Reshaping a nanobody against a GlpG-like protein

The target, a GlpG-like protein from unclassified Caudoviricetes, had this sequence: MLRANHATIAALFLIYVLPLDPLGFASGPSYPFWTRLSYMFFHVNIWHLIGNSYALKVMRIGKREIARSYIMAVLASFFSTSPVIGASAMIFATWGERLASAKWKDRAIWASSLVLSYVIPGISWEIHLASSLIGFCWIKLYNLYHDYRLVSRGE

The starting nanobody was: QVQLVESGGGLVQAGGSLRLSCAASGRTSSIYLMGWFRQAPGKEREFVAAISWSGGYSYYADSVKGRFTISRDNAKNTVYLQMNSLKPEDTAVYYCAAETFIIGDNILGGFDYWGQGTQVTVSS

Here is the predicted structure of the unmutated complex.
Amino acid sequence: MLRANHATIAALFLIYVLPLDPLGFASGPSYPFWTRLSYMFFHVNIWHLIGNSYALKVMRIGKREIARSYIMAVLASFFSTSPVIGASAMIFATWGERLASAKWKDRAIWASSLVLSYVIPGISWEIHLASSLIGFCWIKLYNLYHDYRLVSRGE
Amino acid sequence: QVQLVESGGGLVQAGGSLRLSCAASGRTSSIYLMGWFRQAPGKEREFVAAISWSGGYSYYADSVKGRFTISRDNAKNTVYLQMNSLKPEDTAVYYCAAETFIIGDNILGGFDYWGQGTQVTVSS
Repeated sequence: MLRANHATIAALFLIYVLPLDPLGFASGPSYPFWTRLSYMFFHVNIWHLIGNSYALKVMRIGKREIARSYIMAVLASFFSTSPVIGASAMIFATWGERLASAKWKDRAIWASSLVLSYVIPGISWEIHLASSLIGFCWIKLYNLYHDYRLVSRGE
Repeated sequence: QVQLVESGGGLVQAGGSLRLSCAASGRTSSIYLMGWFRQAPGKEREFVAAISWSGGYSYYADSVKGRFTISRDNAKNTVYLQMNSLKPEDTAVYYCAAETFIIGDNILGGFDYWGQGTQVTVSS
């Protein structure tokens, strides 16, 4: 059975080999609104694509997480001051969602990744932080609502 | 491996126009983006505009959008910055820059080759 993360990776590679200039699909300030819906699927070079594909594989991102992270990446694009491209916003949204129940090691790796995003000029710390926060806030609100419903029904 | 030479700077009155040029030589086939940055005295260097090497896609800082236009001459390996409706706040040294490898998801973050700079002064 083809897992959702593998299907997503396959789609990213198929898009990469299309005869399209990926620089036309970056999103950010002064870009057409539609680019906020598509930027996460385009990559500027093979190393960028391989890095994001590896993250999608090892995180074993599921179908529902992919759907949520897409929406979160659209929202995160409004917090970037520079044009951005690639799947990392979806990856960081899922990572942020998982931080609420993550082991110390995974939280430390996330923090290290964000620091690296800040110090390396070609990596957008803004979209990584924004997408992580959106993911984290989503799961906290979902858990709060779920706890409320359990208390209400247990009466 | 890539050399960049700016020209066209000068003194101009507020409301005026100026056109900057940047000629690229060397391994120009490795260029993904060409762009312009500026640095006013005592301030950090800031992004102004960039254009893809194909010439099809342009990127602008909010402070210059609608007033500045970046373009590329396909035949001459040259990019231009047309600066209209100039303001005293536009006074700075303008640097041409090239990006030959985009490291990650911020496409404007990895400019690796820089020109010498050209002074633009906008008097009130």

The site combined a hydrophobic surface around target Leu23, Val44, Pro83 and Ile85 with the target's Ile120 to Ser124 loop and its polar Asp21, Ser88 and His128. The nanobody's CDR3 loop hydrogen-bonded along exposed target backbone, while CDR2 sat against target Asp21 and Leu23.

Numbering is sequential along each chain, and residues belong to the nanobody unless marked as the target's. All structures and binding effects here were predicted, not measured.

The first step changed Tyr57 to Arg and Asp105 to Asn: a far worse predicted binder. Tyr57 had rested against target Asp21, Leu23 and Gly24, and Asp105 had hydrogen-bonded to target Ser88 and His128. The variant could not be placed reliably, so its contacts offered no explanation.

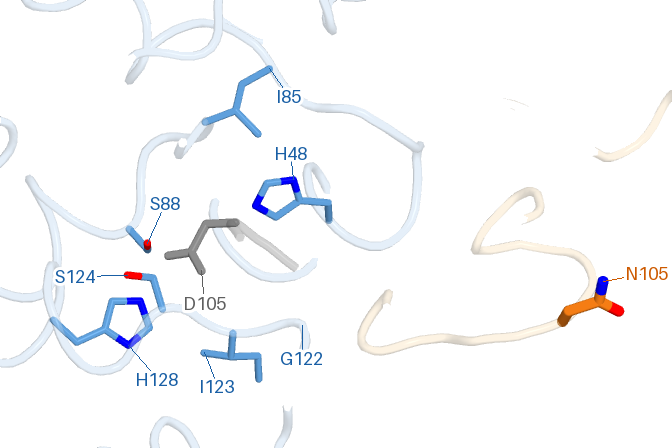
Asp105 to Asn, overlaid on the earlier pose near target Ser88 and His128, with the old side chain gray, the new one orange and target residues blue. The close-ups each come from a single predicted structure, whose polar contacts are dashed; a bond that most other predictions lack is treated as absent in the text.

Given Ser54 to Lys, Ile102 to Phe and Ile107 to Val, the next variant was expected to surpass the starting nanobody, and it became the best design so far. Lys54 lay against target Asp21, trading serine's hydrogen bond there for one to the backbone of target Leu20. Phe102 reached beyond target Val44 to Leu23 and Ile85, and Val107 added target Val84. Fuller hydrophobic coverage and a positive charge beside an acid may both have helped.

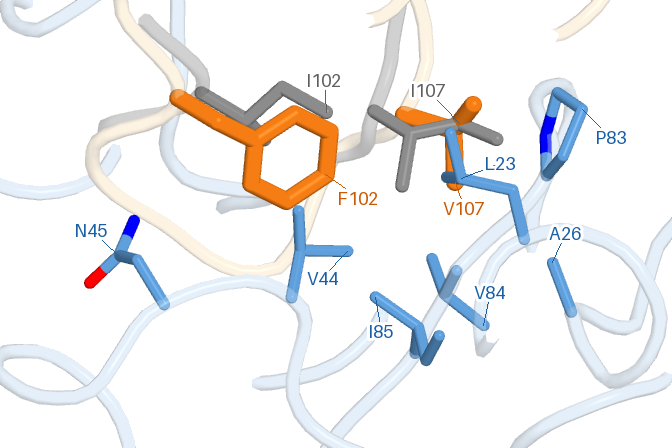
Ile102 to Phe and Ile107 to Val among target Leu23, Val44, Pro83 and Ile85.

As a result of Asp105 to Asn and Gly110 to Tyr, predicted affinity was neither clearly gained nor lost, and neither change was kept. Asn105, similar in shape to aspartate, preserved the hydrogen bonds to target Ser88, Ser124 and His128, suggesting that the charge was dispensable. Tyr110 met target Pro121, while Phe102 slipped off target Leu23.

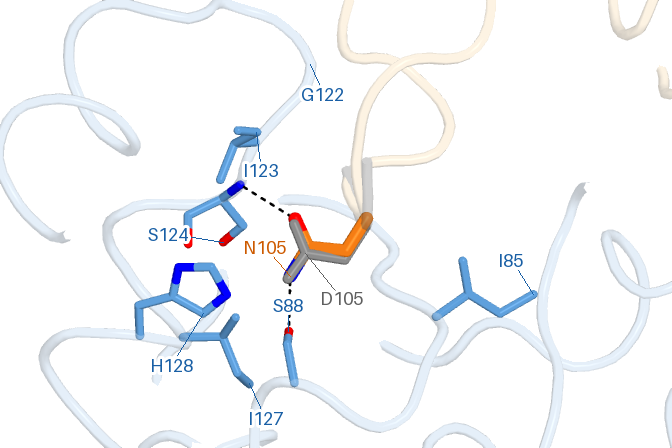
Asp105 to Asn beside target Ser88, Ser124 and His128.

With Tyr57 to Arg and Asn106 to Asp in place, modelled binding fell. Asp106 retained asparagine's contacts, including the hydrogen bond to target Ser82. Arg57 still touched target Gly24 but not Asp21, despite the opposite charges. Either the lost ring or the new charge at 106 could have been responsible.

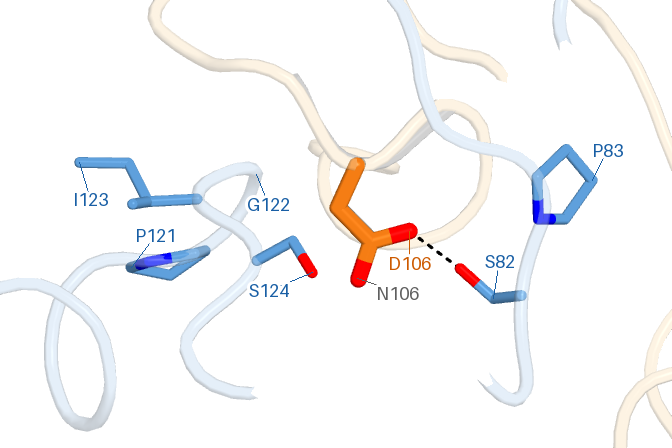
Asn106 to Asp beside target Ser82, Gly122 and Ser124.

Next came Tyr59 to Met and Gly104 to Asn: a worse binder by prediction. Methionine still lay against target Tyr31 and Pro83 but, lacking a hydroxyl, lost the hydrogen bond to the backbone of target Leu23. Asn104 gave up glycine's backbone bond to target His48 and only grazed its surroundings.

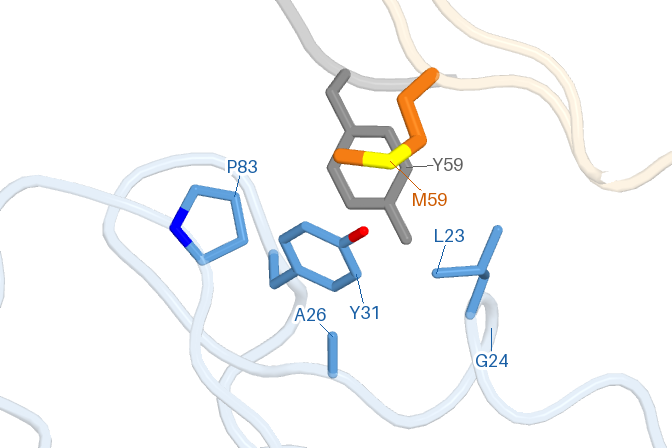
Tyr59 to Met near target Leu23, Tyr31 and Pro83.

Given Tyr57 to Arg and Val107 to His, the variant was expected to fall far short of the best design so far. No dependable binding arrangement emerged. Val107 had nestled among target Leu23, Pro83, Val84 and Ile85, plausibly a poor home for a larger, polar ring, though Arg57 may have contributed.

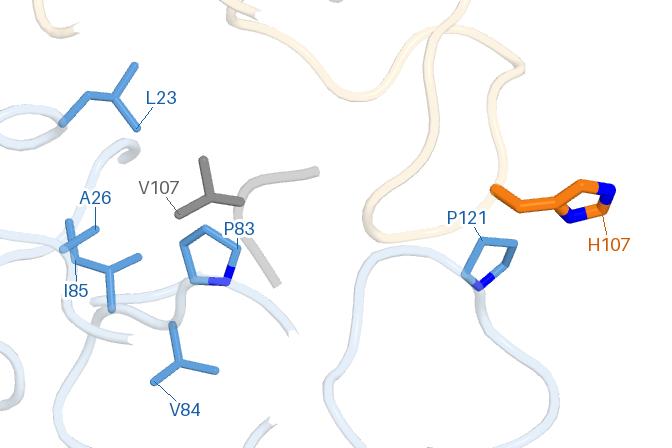
Val107 to His, overlaid on the earlier pose near target Leu23, Pro83 and Ile85.

As a result of Phe102 to Leu and Val107 to Ile, predicted affinity was lost. Leu102 no longer reached target Ile85, and Ile107 touched target Ala26 instead of Val84. Both remained hydrophobic, so shape probably mattered as well as greasiness.

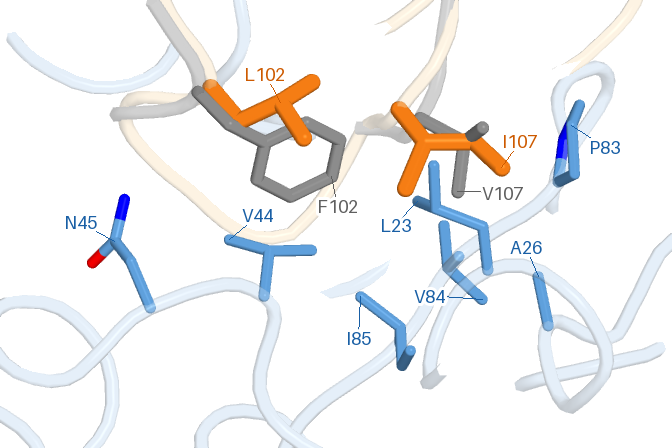
Phe102 to Leu and Val107 to Ile among target Leu23, Ala26, Val44 and Ile85.

With Ser52 to Ala and Gly55 to Pro in place, computed binding fell sharply. The Ser52 hydroxyl and the Gly55 backbone had both hydrogen-bonded to target Asp21. Alanine has no hydroxyl and proline no backbone NH, and both bonds disappeared. Leu33 and Phe102 also left target Leu23, suggesting a wider disturbance.

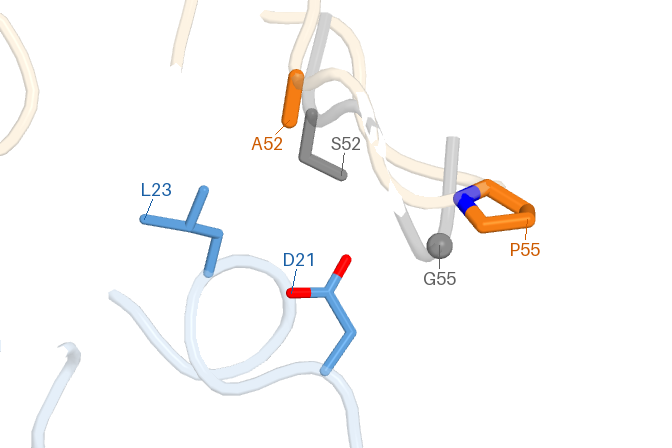
Ser52 to Ala and Gly55 to Pro beside target Asp21 and Leu23.

The following step changed Glu99 to Arg and Asp105 to Asn: a better predicted binder, and the new best design so far. Asn105 again preserved its hydrogen bonds, and Tyr32 gained one to target Asn45. Glu99 had made no steady contact and Arg99 only brushed target Gly122, so direct contacts explained little. Shedding negative charge may have suited this largely uncharged site.

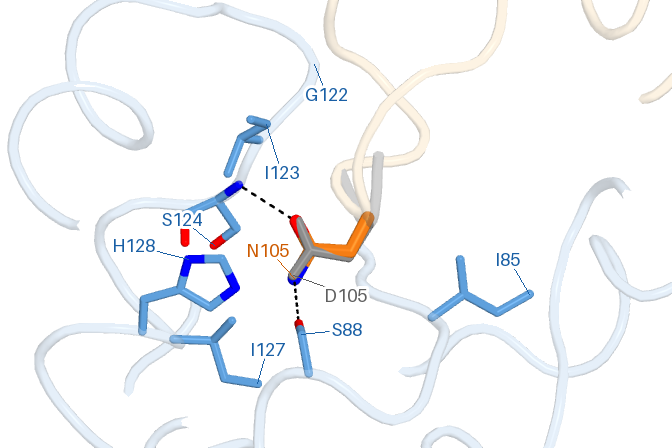
Asp105 to Asn near target Ile85, Ser88, Gly122 and His128.

Given Tyr57 to Arg and Gly110 to Tyr, the variant was expected to roughly equal the best design so far, and it was not carried forward. Arg57 left target Asp21 but hydrogen-bonded to the backbone of target Gly24 and leaned on target Tyr31, perhaps compensating. Tyr110, like the glycine, only skimmed the target.

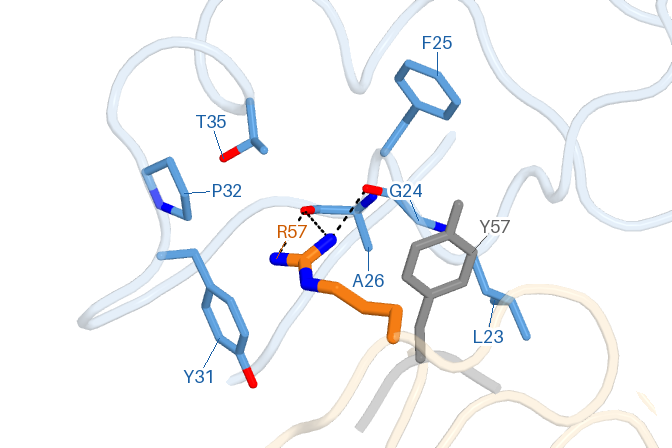
Tyr57 to Arg near target Gly24 and Tyr31.

As a result of Tyr32 to Ile, Leu33 to Tyr and Ser52 to Tyr, much predicted affinity was lost. Ile32 gave up tyrosine's hold on target Val44 and Asn45. Both new tyrosines found extra contacts, but positions 52 and 55 stopped hydrogen-bonding to target Asp21, as did Tyr59 to target Leu23. The added bulk seemed to displace more useful polar bonds.

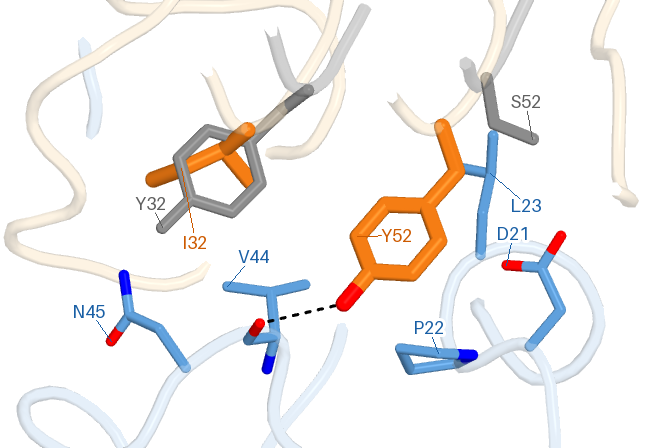
Ser52 to Tyr and Tyr32 to Ile near target Asp21, Val44 and Asn45.

With Arg99 to Ser, Ile103 to Leu and Leu108 to Phe in place, modelled binding dropped steeply. Ser99 made no steady contact, Leu103 touched the target as lightly as isoleucine had, and Phe108 stayed on target Pro83. The clearer losses lay elsewhere: Tyr32's bond to target Asn45, Tyr59's contact with target Pro83 and Phe102's with target Leu23. Which change caused them was unclear.

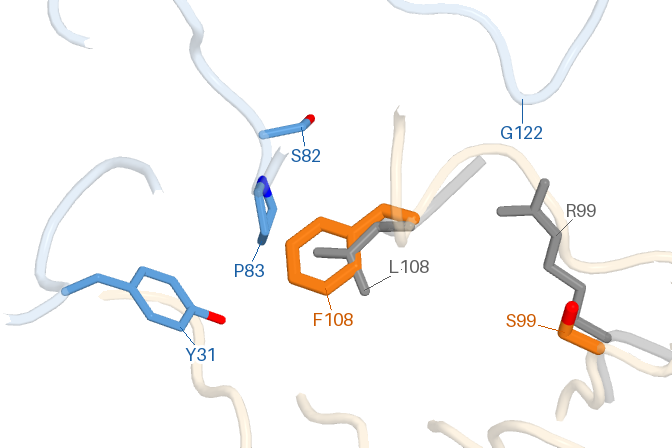
Leu108 to Phe and Arg99 to Ser with target Pro83 and Gly122.

Then came Asn105 to Tyr and Gly110 to Phe: a far worse binder in the prediction. Tyr105 kept its backbone pairing and reached target His48 and Asn52, but lost the hydrogen bonds to target Ser88, Ser124 and His128. Phe110 settled against target Pro121. The new packing apparently could not replace that polar network.

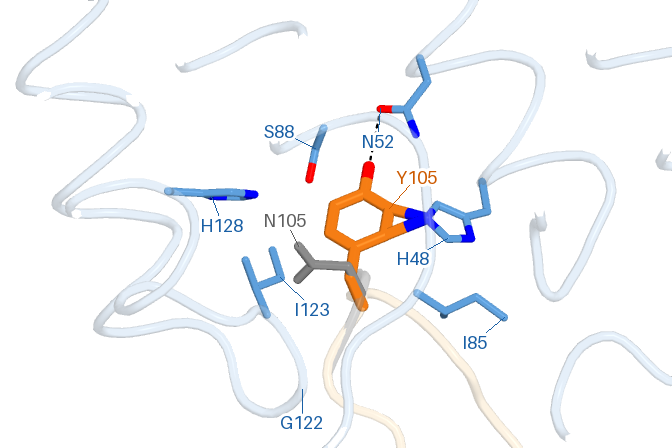
Asn105 to Tyr among target His48, Asn52, Ser88 and His128.

Given Ile103 to Phe and Gly110 to Tyr, the variant was expected to surpass the best design so far, and both changes were kept. Where isoleucine had only grazed target Gly122, Phe103 lay against target Ile120 and Ile123, natural partners for an aromatic ring. Tyr110 had no stable contact, making Phe103 the likelier contributor, although it was never tried alone.

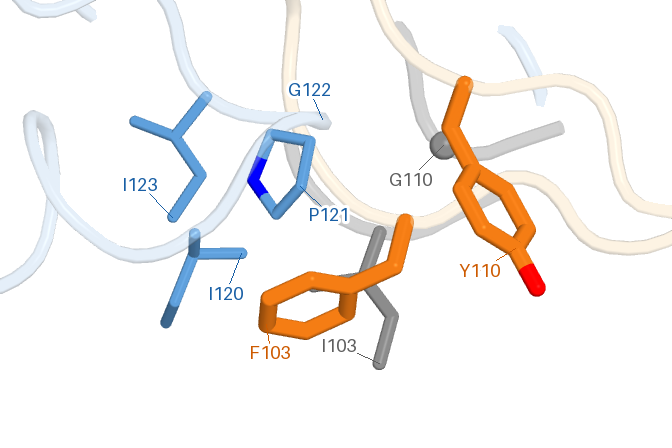
Ile103 to Phe and Gly110 to Tyr with target Ile120 through Ile123.

As a result of Tyr57 to Arg, Phe102 to Ser and Gly104 to Val, computed affinity was greatly reduced. Ser102 kept the backbone bond to target Asn45 but lost the packing against target Leu23 and Val44, and Phe103 left target Ile120. New bonds from Arg57 to the target backbone and contact between Val104 and target Val44 apparently did not make up for this.

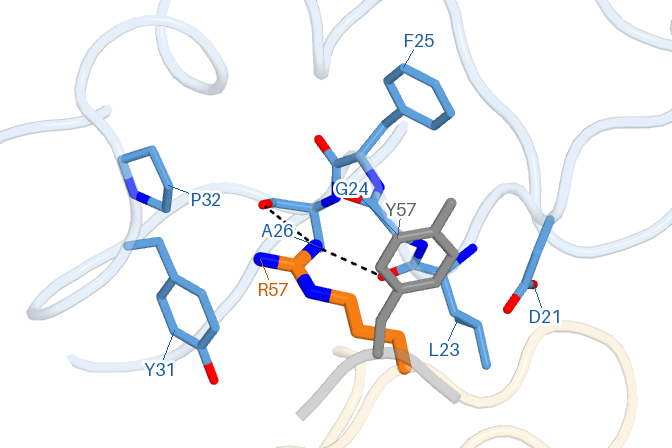
Tyr57 to Arg near target Gly24, Ala26 and Tyr31.

The best design overall carried Ser54 to Lys, Glu99 to Arg, Ile102 to Phe, Ile103 to Phe, Asp105 to Asn, Ile107 to Val and Gly110 to Tyr. It was predicted to bind far better than the start, with a confidently modelled interface.

Its sequence was: QVQLVESGGGLVQAGGSLRLSCAASGRTSSIYLMGWFRQAPGKEREFVAAISWKGGYSYYADSVKGRFTISRDNAKNTVYLQMNSLKPEDTAVYYCAARTFFFGNNVLGYFDYWGQGTQVTVSS

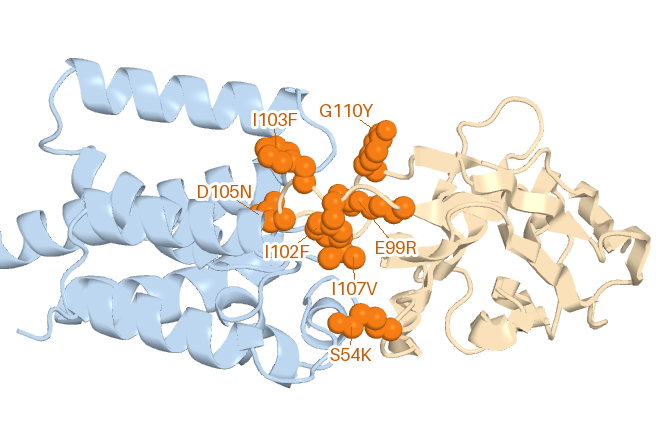
The final complex, with the target pale blue, the nanobody pale orange and changed side chains as orange spheres.

Because changes always came in groups, preferences at single positions remain inferences. In CDR3, the predictions favored phenylalanines at 102, over target Leu23 and Val44, and at 103, against target Ile120 and Ile123. They favored a compact hydrophobic residue at 107 and a small polar one at 105 to bond with target Ser88 and His128, with Gly104 and Asn106 retained and residues 105 to 107 paired with the target backbone. In CDR2, they favored Ser52, Lys54, Gly55 and Tyr57 around target Asp21, and Tyr59 bonded to target Leu23.

The predictions disfavored variants with bulky rings at 52 or 105, polar side chains at 102 or 107, or broken hydrogen bonds to target Asp21. On this target, added hydrophobic contact appeared to help only when the central hydrogen bonds survived.